Mutating a nanobody against phage tail assembly chaperone G

The target is phage tail assembly chaperone G from Terribacillus.

Target sequence: MALTLKLTLTDDKGKQKEKLYTINKVKAVFLRKALEQDMRIDYTEMKLEVVDELVGFCVDVFGHQFSADEFYEGLNTDELFQTVGRIKAYCRGVQGITEANPPAADEEFEENKDTEPVGK

Starting nanobody, numbered sequentially rather than by an antibody scheme: QVQLQESGGGLVQAGGSLRLSCAASGSSFLIPIMGWYRQAPGKEREFVATIILIGSAIYADSVKGRFTISRDNAKNTVYLQMNSLKPEDTAVYYCAVGYFGLLNSEKSFDYWGQGTQVTVSS

Predicted starting complex, target first:
Amino acid sequence: MALTLKLTLTDDKGKQKEKLYTINKVKAVFLRKALEQDMRIDYTEMKLEVVDELVGFCVDVFGHQFSADEFYEGLNTDELFQTVGRIKAYCRGVQGITEANPPAADEEFEENKDTEPVGK
Amino acid sequence: QVQLQESGGGLVQAGGSLRLSCAASGSSFLIPIMGWYRQAPGKEREFVATIILIGSAIYADSVKGRFTISRDNAKNTVYLQMNSLKPEDTAVYYCAVGYFGLLNSEKSFDYWGQGTQVTVSS
Repeated sequence: MALTLKLTLTDDKGKQKEKLYTINKVKAVFLRKALEQDMRIDYTEMKLEVVDELVGFCVDVFGHQFSADEFYEGLNTDELFQTVGRIKAYCRGVQGITEANPPAADEEFEENKDTEPVGK
Repeated sequence: QVQLQESGGGLVQAGGSLRLSCAASGSSFLIPIMGWYRQAPGKEREFVATIILIGSAIYADSVKGRFTISRDNAKNTVYLQMNSLKPEDTAVYYCAVGYFGLLNSEKSFDYWGQGTQVTVSS
């Protein structure tokens, strides 16, 4: 239903604050853009221009509630591409995505343990 | 709501070949990222290969030159051709699909198969 993004931004006093941004629906133009990017971009060769395009896509999806500079400032390096990926999945209608931020780096992600067998 | 069905596993002698297949269903659109992971007994699951929609692929160093990942977009299916198999290739092989992320990270894959056993006898 809704998708929430948290950015940790620096205020005018140099103190970091968490800002929360929410969208409730995605216009079809963003689904179309996400599909077109996948058919064009070689994700094995990530150049700055490509990264800037993907971040710009995320800003557009959130209706410019934040700038590209704020998106880059508000995420750690190890969060960036997973956050982009979760936003793209939300645009494609993947169910169960309510937060764009990935789980914390030291958290174990056990999505399959409650419903499916693990290992053999 | 993507469902993944692996096939093609089994028992093979060292030096032999197997071809794994994984069909994805439940998606109205082509899946951007498809890959294979494996887990040997007592070890952590490890990356094998990823292929993206335009056909570019990356491989773990341990399988380069022996394994080839490919996809059939008309069938929404990913394949792993495994040649020159070694006993250390023995593992449960999982197919996985995702939408975007680091191509050799498990966190980039949103849906996972049940796994298929590959056993390479010496």

All structures and binding effects described here are computed predictions, and none is an experimental measurement.

Round 1 makes L102P in CDR3, where the leucine rests against target F81. The mutation is expected to hurt badly. No reliable binding pose emerges, perhaps because the loop, in this sequence, cannot accommodate proline's restricted backbone.

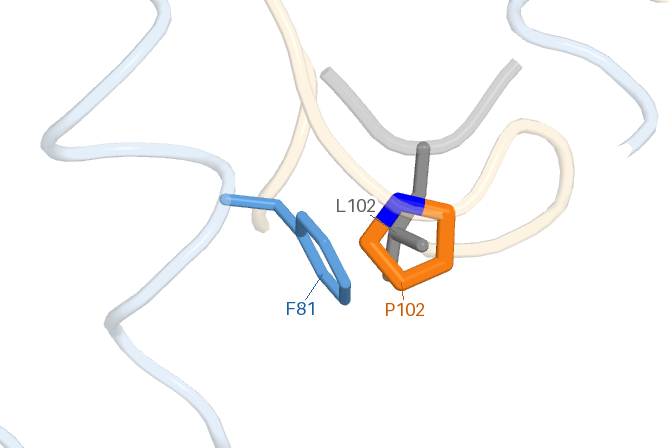
L102P near target F81, with the old side chain gray, the new one orange and the target blue. Here and below, any dashes link polar atoms that lie close in one sampled model; a bond that most other predictions lack is treated as absent in the text.

Round 2 combines Y99G, F100D and K107E. Binder Y99 touches target A89, R92 and V94, while K107 meets target Q82. Binder F100 sits among target Y43, M46, L54, F81, V84, G85 and K88. Together the mutations are expected to hurt severely, and the complex cannot be modelled with confidence. Removing aromatic rings and offering a charge to a largely hydrophobic pocket are plausible causes, though neither is tested alone.

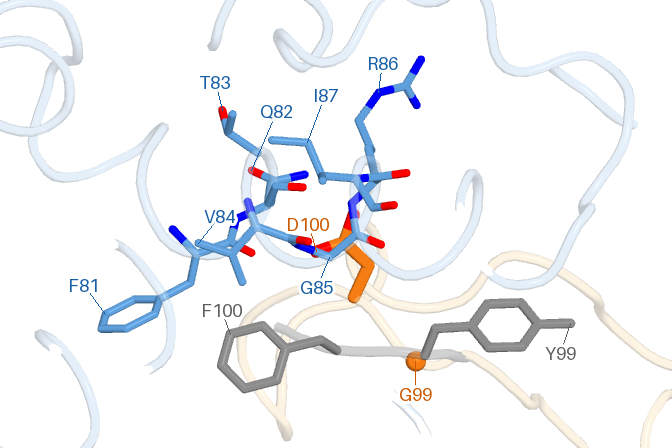
F100D and Y99G, overlaid on the earlier pose, beside target F81 through I87.

Round 3 tries I54P in CDR2, replacing a side chain that contacts target M39 and D42. This is also expected to hurt greatly. The pose becomes uncertain; proline may both remove packing and distort the loop.

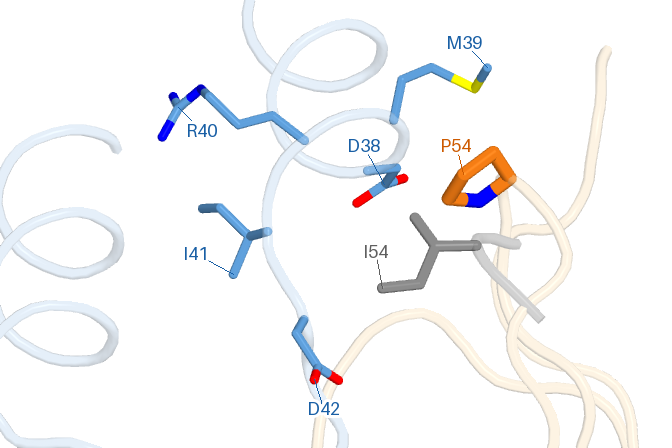
I54P beside target D38 through D42.

Round 4 returns to the binder leucine beside target F81 with L102M. Predicted binding is about the same, so the starting design remains the parent sequence. Methionine makes no lasting target contact, suggesting that this leucine's packing contributes little.

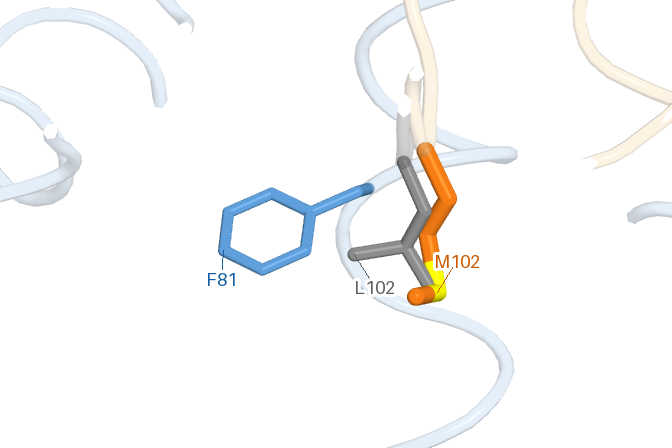
L102M near target F81.

Round 5 brings S28I, L30G and D110L. Of the old residues, only L30 steadily engages the target, through a backbone hydrogen bond to its R92. The set is expected to help and enters the parent sequence. Binder G30 keeps that bond, I28 has no steady contact, and L110 grazes target A89. Contacts change little, but removing a charge near the target surface may be useful.

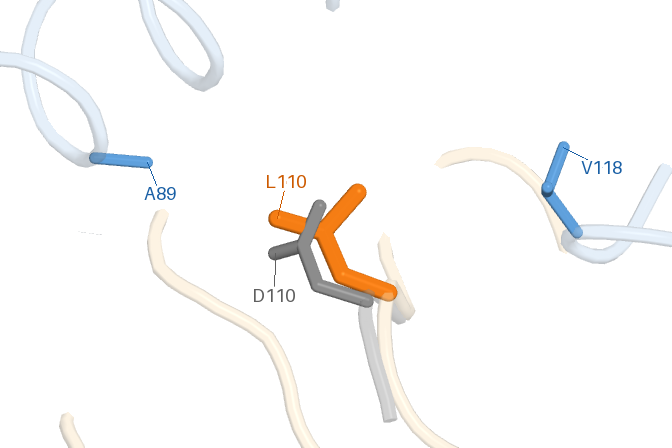
D110L with target A89 and V118.

In round 6, I52N replaces an isoleucine lying against target D42 and Y43. The swap is expected to hurt. Asparagine only brushes target D42, Y43 and T44, and among other shifts, binder S56 loses its hydrogen bond to D42. The polar side chain probably packs less well here.

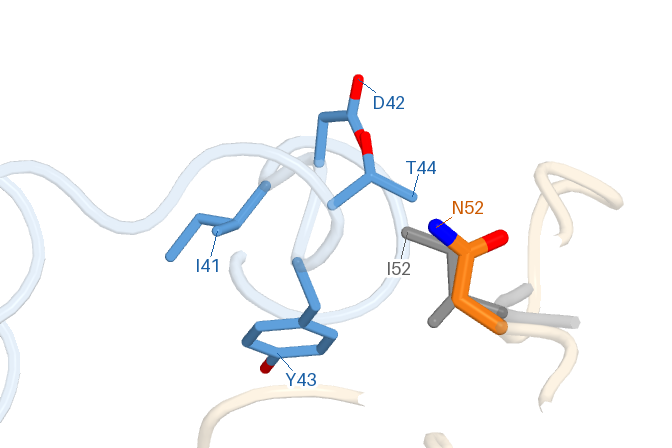
I52N beside target I41 through T44.

Round 7 tests S56G, A57T and L103F. Binder S56 hydrogen-bonds to target D42 and touches T44, A57 skims that threonine, and L103 contacts target Y43 and T44. This combination is expected to hurt. Glycine gives up the hydrogen bond and most of its packing, whereas T57 and F103 keep their positions' contacts. The serine's removal is a candidate cause, but the effects cannot be separated.

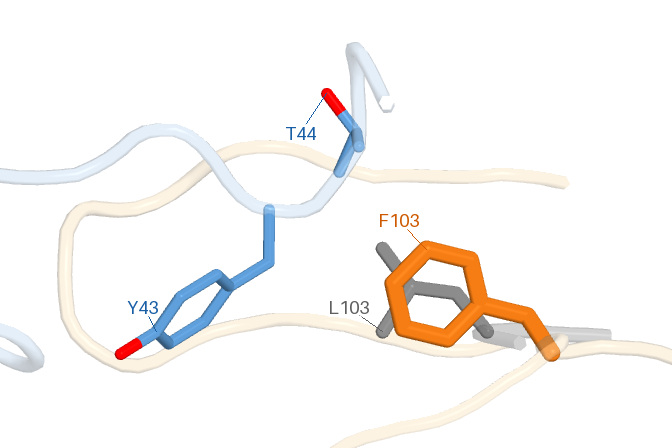
L103F with target Y43 and T44.

Round 8 makes F109V, at a CDR3 position with no persistent target contact. It is expected to help, and the parent sequence takes it on. Valine has no steady contact either, but binder Y99 gains a backbone hydrogen bond to target K88 and packing against G85. Binder L102 moves from target F81 to Y43, while L103 leaves target Y43 and T44. The smaller residue probably acts indirectly, letting the loop settle differently.

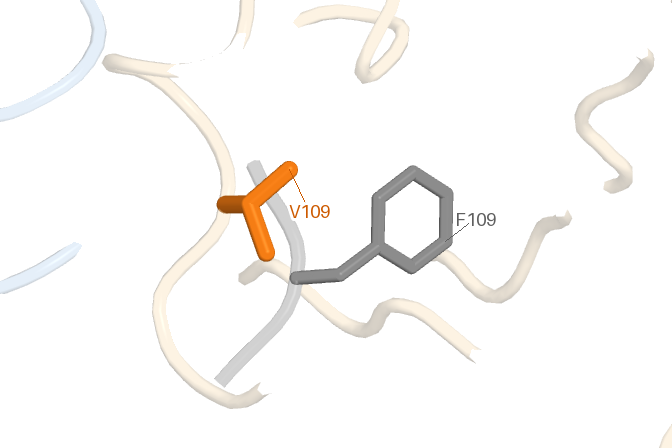
F109V, with no target residue near enough to draw.

Round 9 introduces L53K, I54R and Y111N. Binder L53 contacts target D38 and M39, I54 contacts target M39 and D42, and Y111 lies against target V94. These changes are expected to hurt a great deal. The new arginine hydrogen-bonds to the backbone of target R40, but the lysine lands near the positive target R92, and the asparagine loses contact. Repulsion and lost hydrophobic packing may outweigh any attraction to the nearby aspartates.

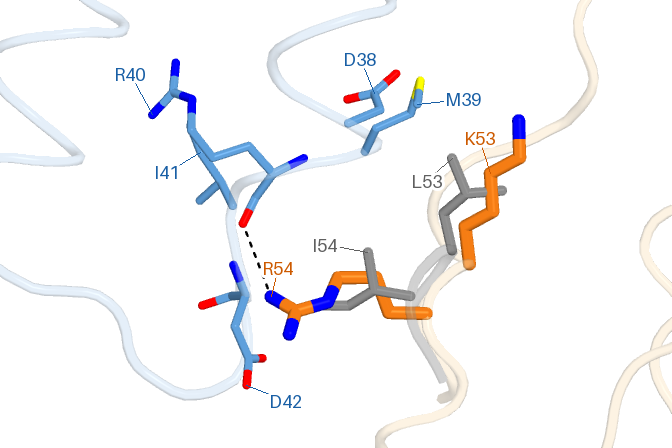
I54R and L53K beside target D38 through D42.

Round 10 joins P32Y, I54L and F100Y. Binder P32 rests on target D38 and R92, I54 on target M39 and D42, and F100 in its hydrophobic pocket. The trio is expected to hurt sharply. With no trustworthy pose, crowding by either tyrosine is only a guess.

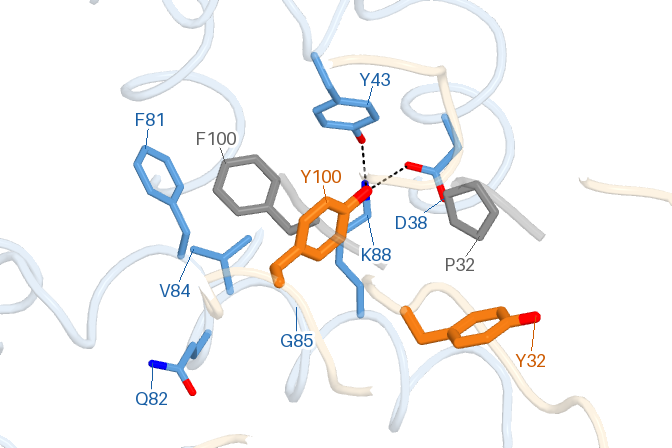
F100Y and P32Y with target residues including D38, Y43, F81 and K88.

Round 11 groups G30Q, S56G and F100Y. Binder G30 and S56 hydrogen-bond to target R92 and D42 respectively, and F100 fills the pocket. Again the mutations are expected to hurt badly. Glutamine keeps the backbone bond and tyrosine the pocket contacts, but the D42 bond disappears, as does that between binder Y99 and target K88. Burying tyrosine's hydroxyl may be costly, which would also fit round 10, although neither round isolates it.

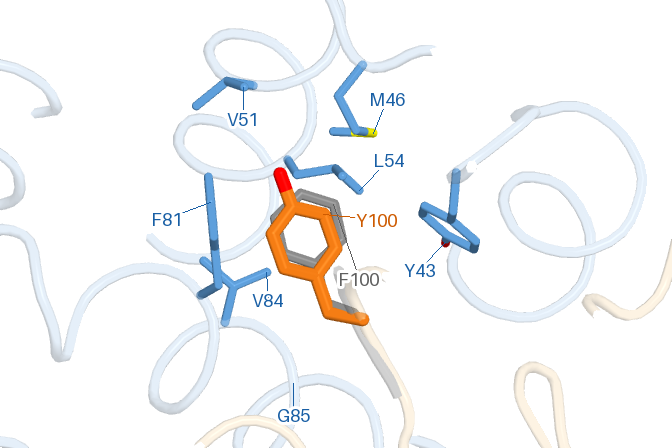
F100Y among target residues including Y43, M46, L54 and F81.

Round 12 makes S108G, removing a side chain in light contact with target F81. It is expected to hurt. Glycine has no steady contact, binder L102 returns to target F81, and L103 returns to target Y43 and T44. Extra flexibility may undo part of the arrangement reached in round 8.

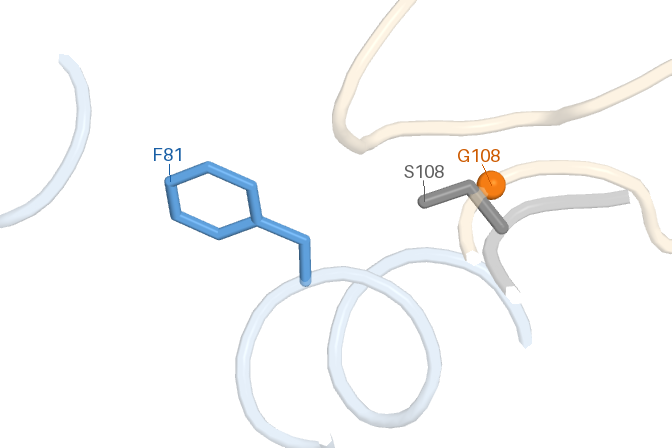
S108G near target F81.

Round 13 applies L110D to a leucine that now lies against target R86. Restoring the original aspartate is expected to hurt severely, and no dependable pose is found. An opposite charge might seem a natural partner for arginine, yet this site appears to favor nonpolar packing. The result suggests that D110L contributes to the gain in round 5.

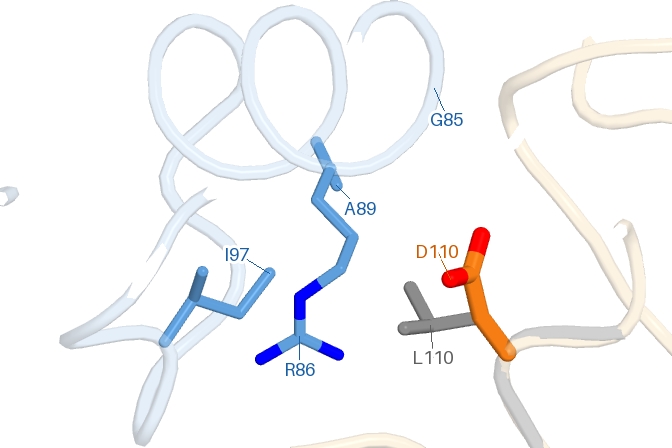
L110D, overlaid on the earlier pose, with target G85, R86, A89 and I97.

Round 14 makes L102P in the current parent sequence, where the leucine touches target Y43 and T44. Here the mutation is expected to help, and it is kept. Proline settles against target F81, and binder F100 reaches target V51. Binder Q1 forms a backbone-to-backbone hydrogen bond with target Q95, and V2 replaces Y99 against target V94, although binder S56 loses its contacts. The contrast with round 1 suggests that the intervening mutations reshape CDR3 so that proline fits.

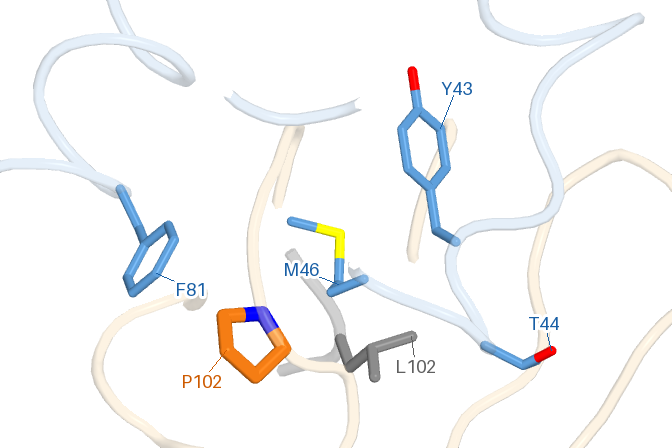
L102P with target Y43, T44, M46 and F81.

Round 15 tries F100P, replacing a ring surrounded by target Y43, M46, V50, V51, L54, F81 and V84. This is expected to hurt greatly. Proline touches only target Y43, L54 and K88, and binder Y99 shifts from target K88, A89 and R92 toward F81 and Q82. Proline is probably too small to fill the pocket.

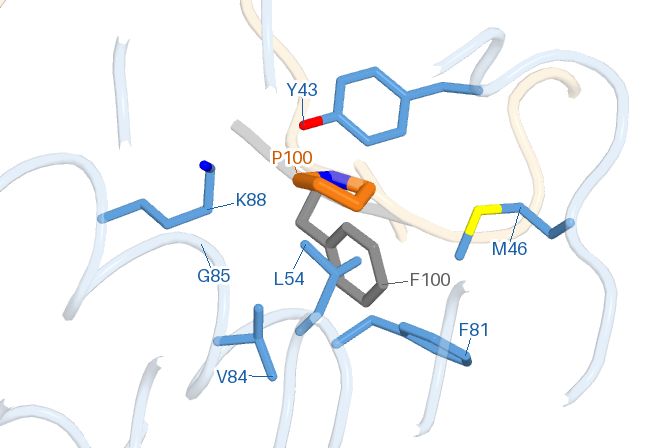
F100P among target residues including Y43, L54, F81 and K88.

The best design comes from round 14. It carries S28I, L30G, L102P, F109V and D110L, and is predicted to bind far better than the start.

Final sequence: QVQLQESGGGLVQAGGSLRLSCAASGSIFGIPIMGWYRQAPGKEREFVATIILIGSAIYADSVKGRFTISRDNAKNTVYLQMNSLKPEDTAVYYCAVGYFGPLNSEKSVLYWGQGTQVTVSS

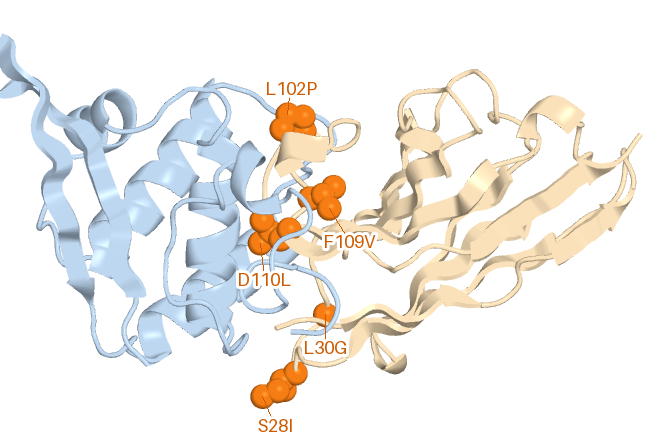
The final complex, with the target pale blue, the binder pale orange and side chains that differ from the start as orange spheres.

Against this target, the predictions favor a largely hydrophobic binding surface. In CDR3, phenylalanine at 100 fills the pocket around target Y43, M46, L54 and F81, tyrosine at 99 lies along target G85, A89 and R92, and leucine at 110 covers target Q82, G85 and R86. Aliphatic side chains at binder 52 to 54 suit the target stretch from D38 to Y43. In CDR1, F29 meets target L31 and L35, while P32 and the backbone at 30 engage target R92.

The predictions also favor valine at binder 109 and serine over glycine at 108, probably for loop shape, and proline at 102 only with the other retained mutations present. They disfavor aspartate at 110, asparagine at 52 and proline at 54 or 100. Charges at 53, 54 or 100, tyrosine at 100 and glycine at 56 also look risky, though that evidence comes only from combined mutations.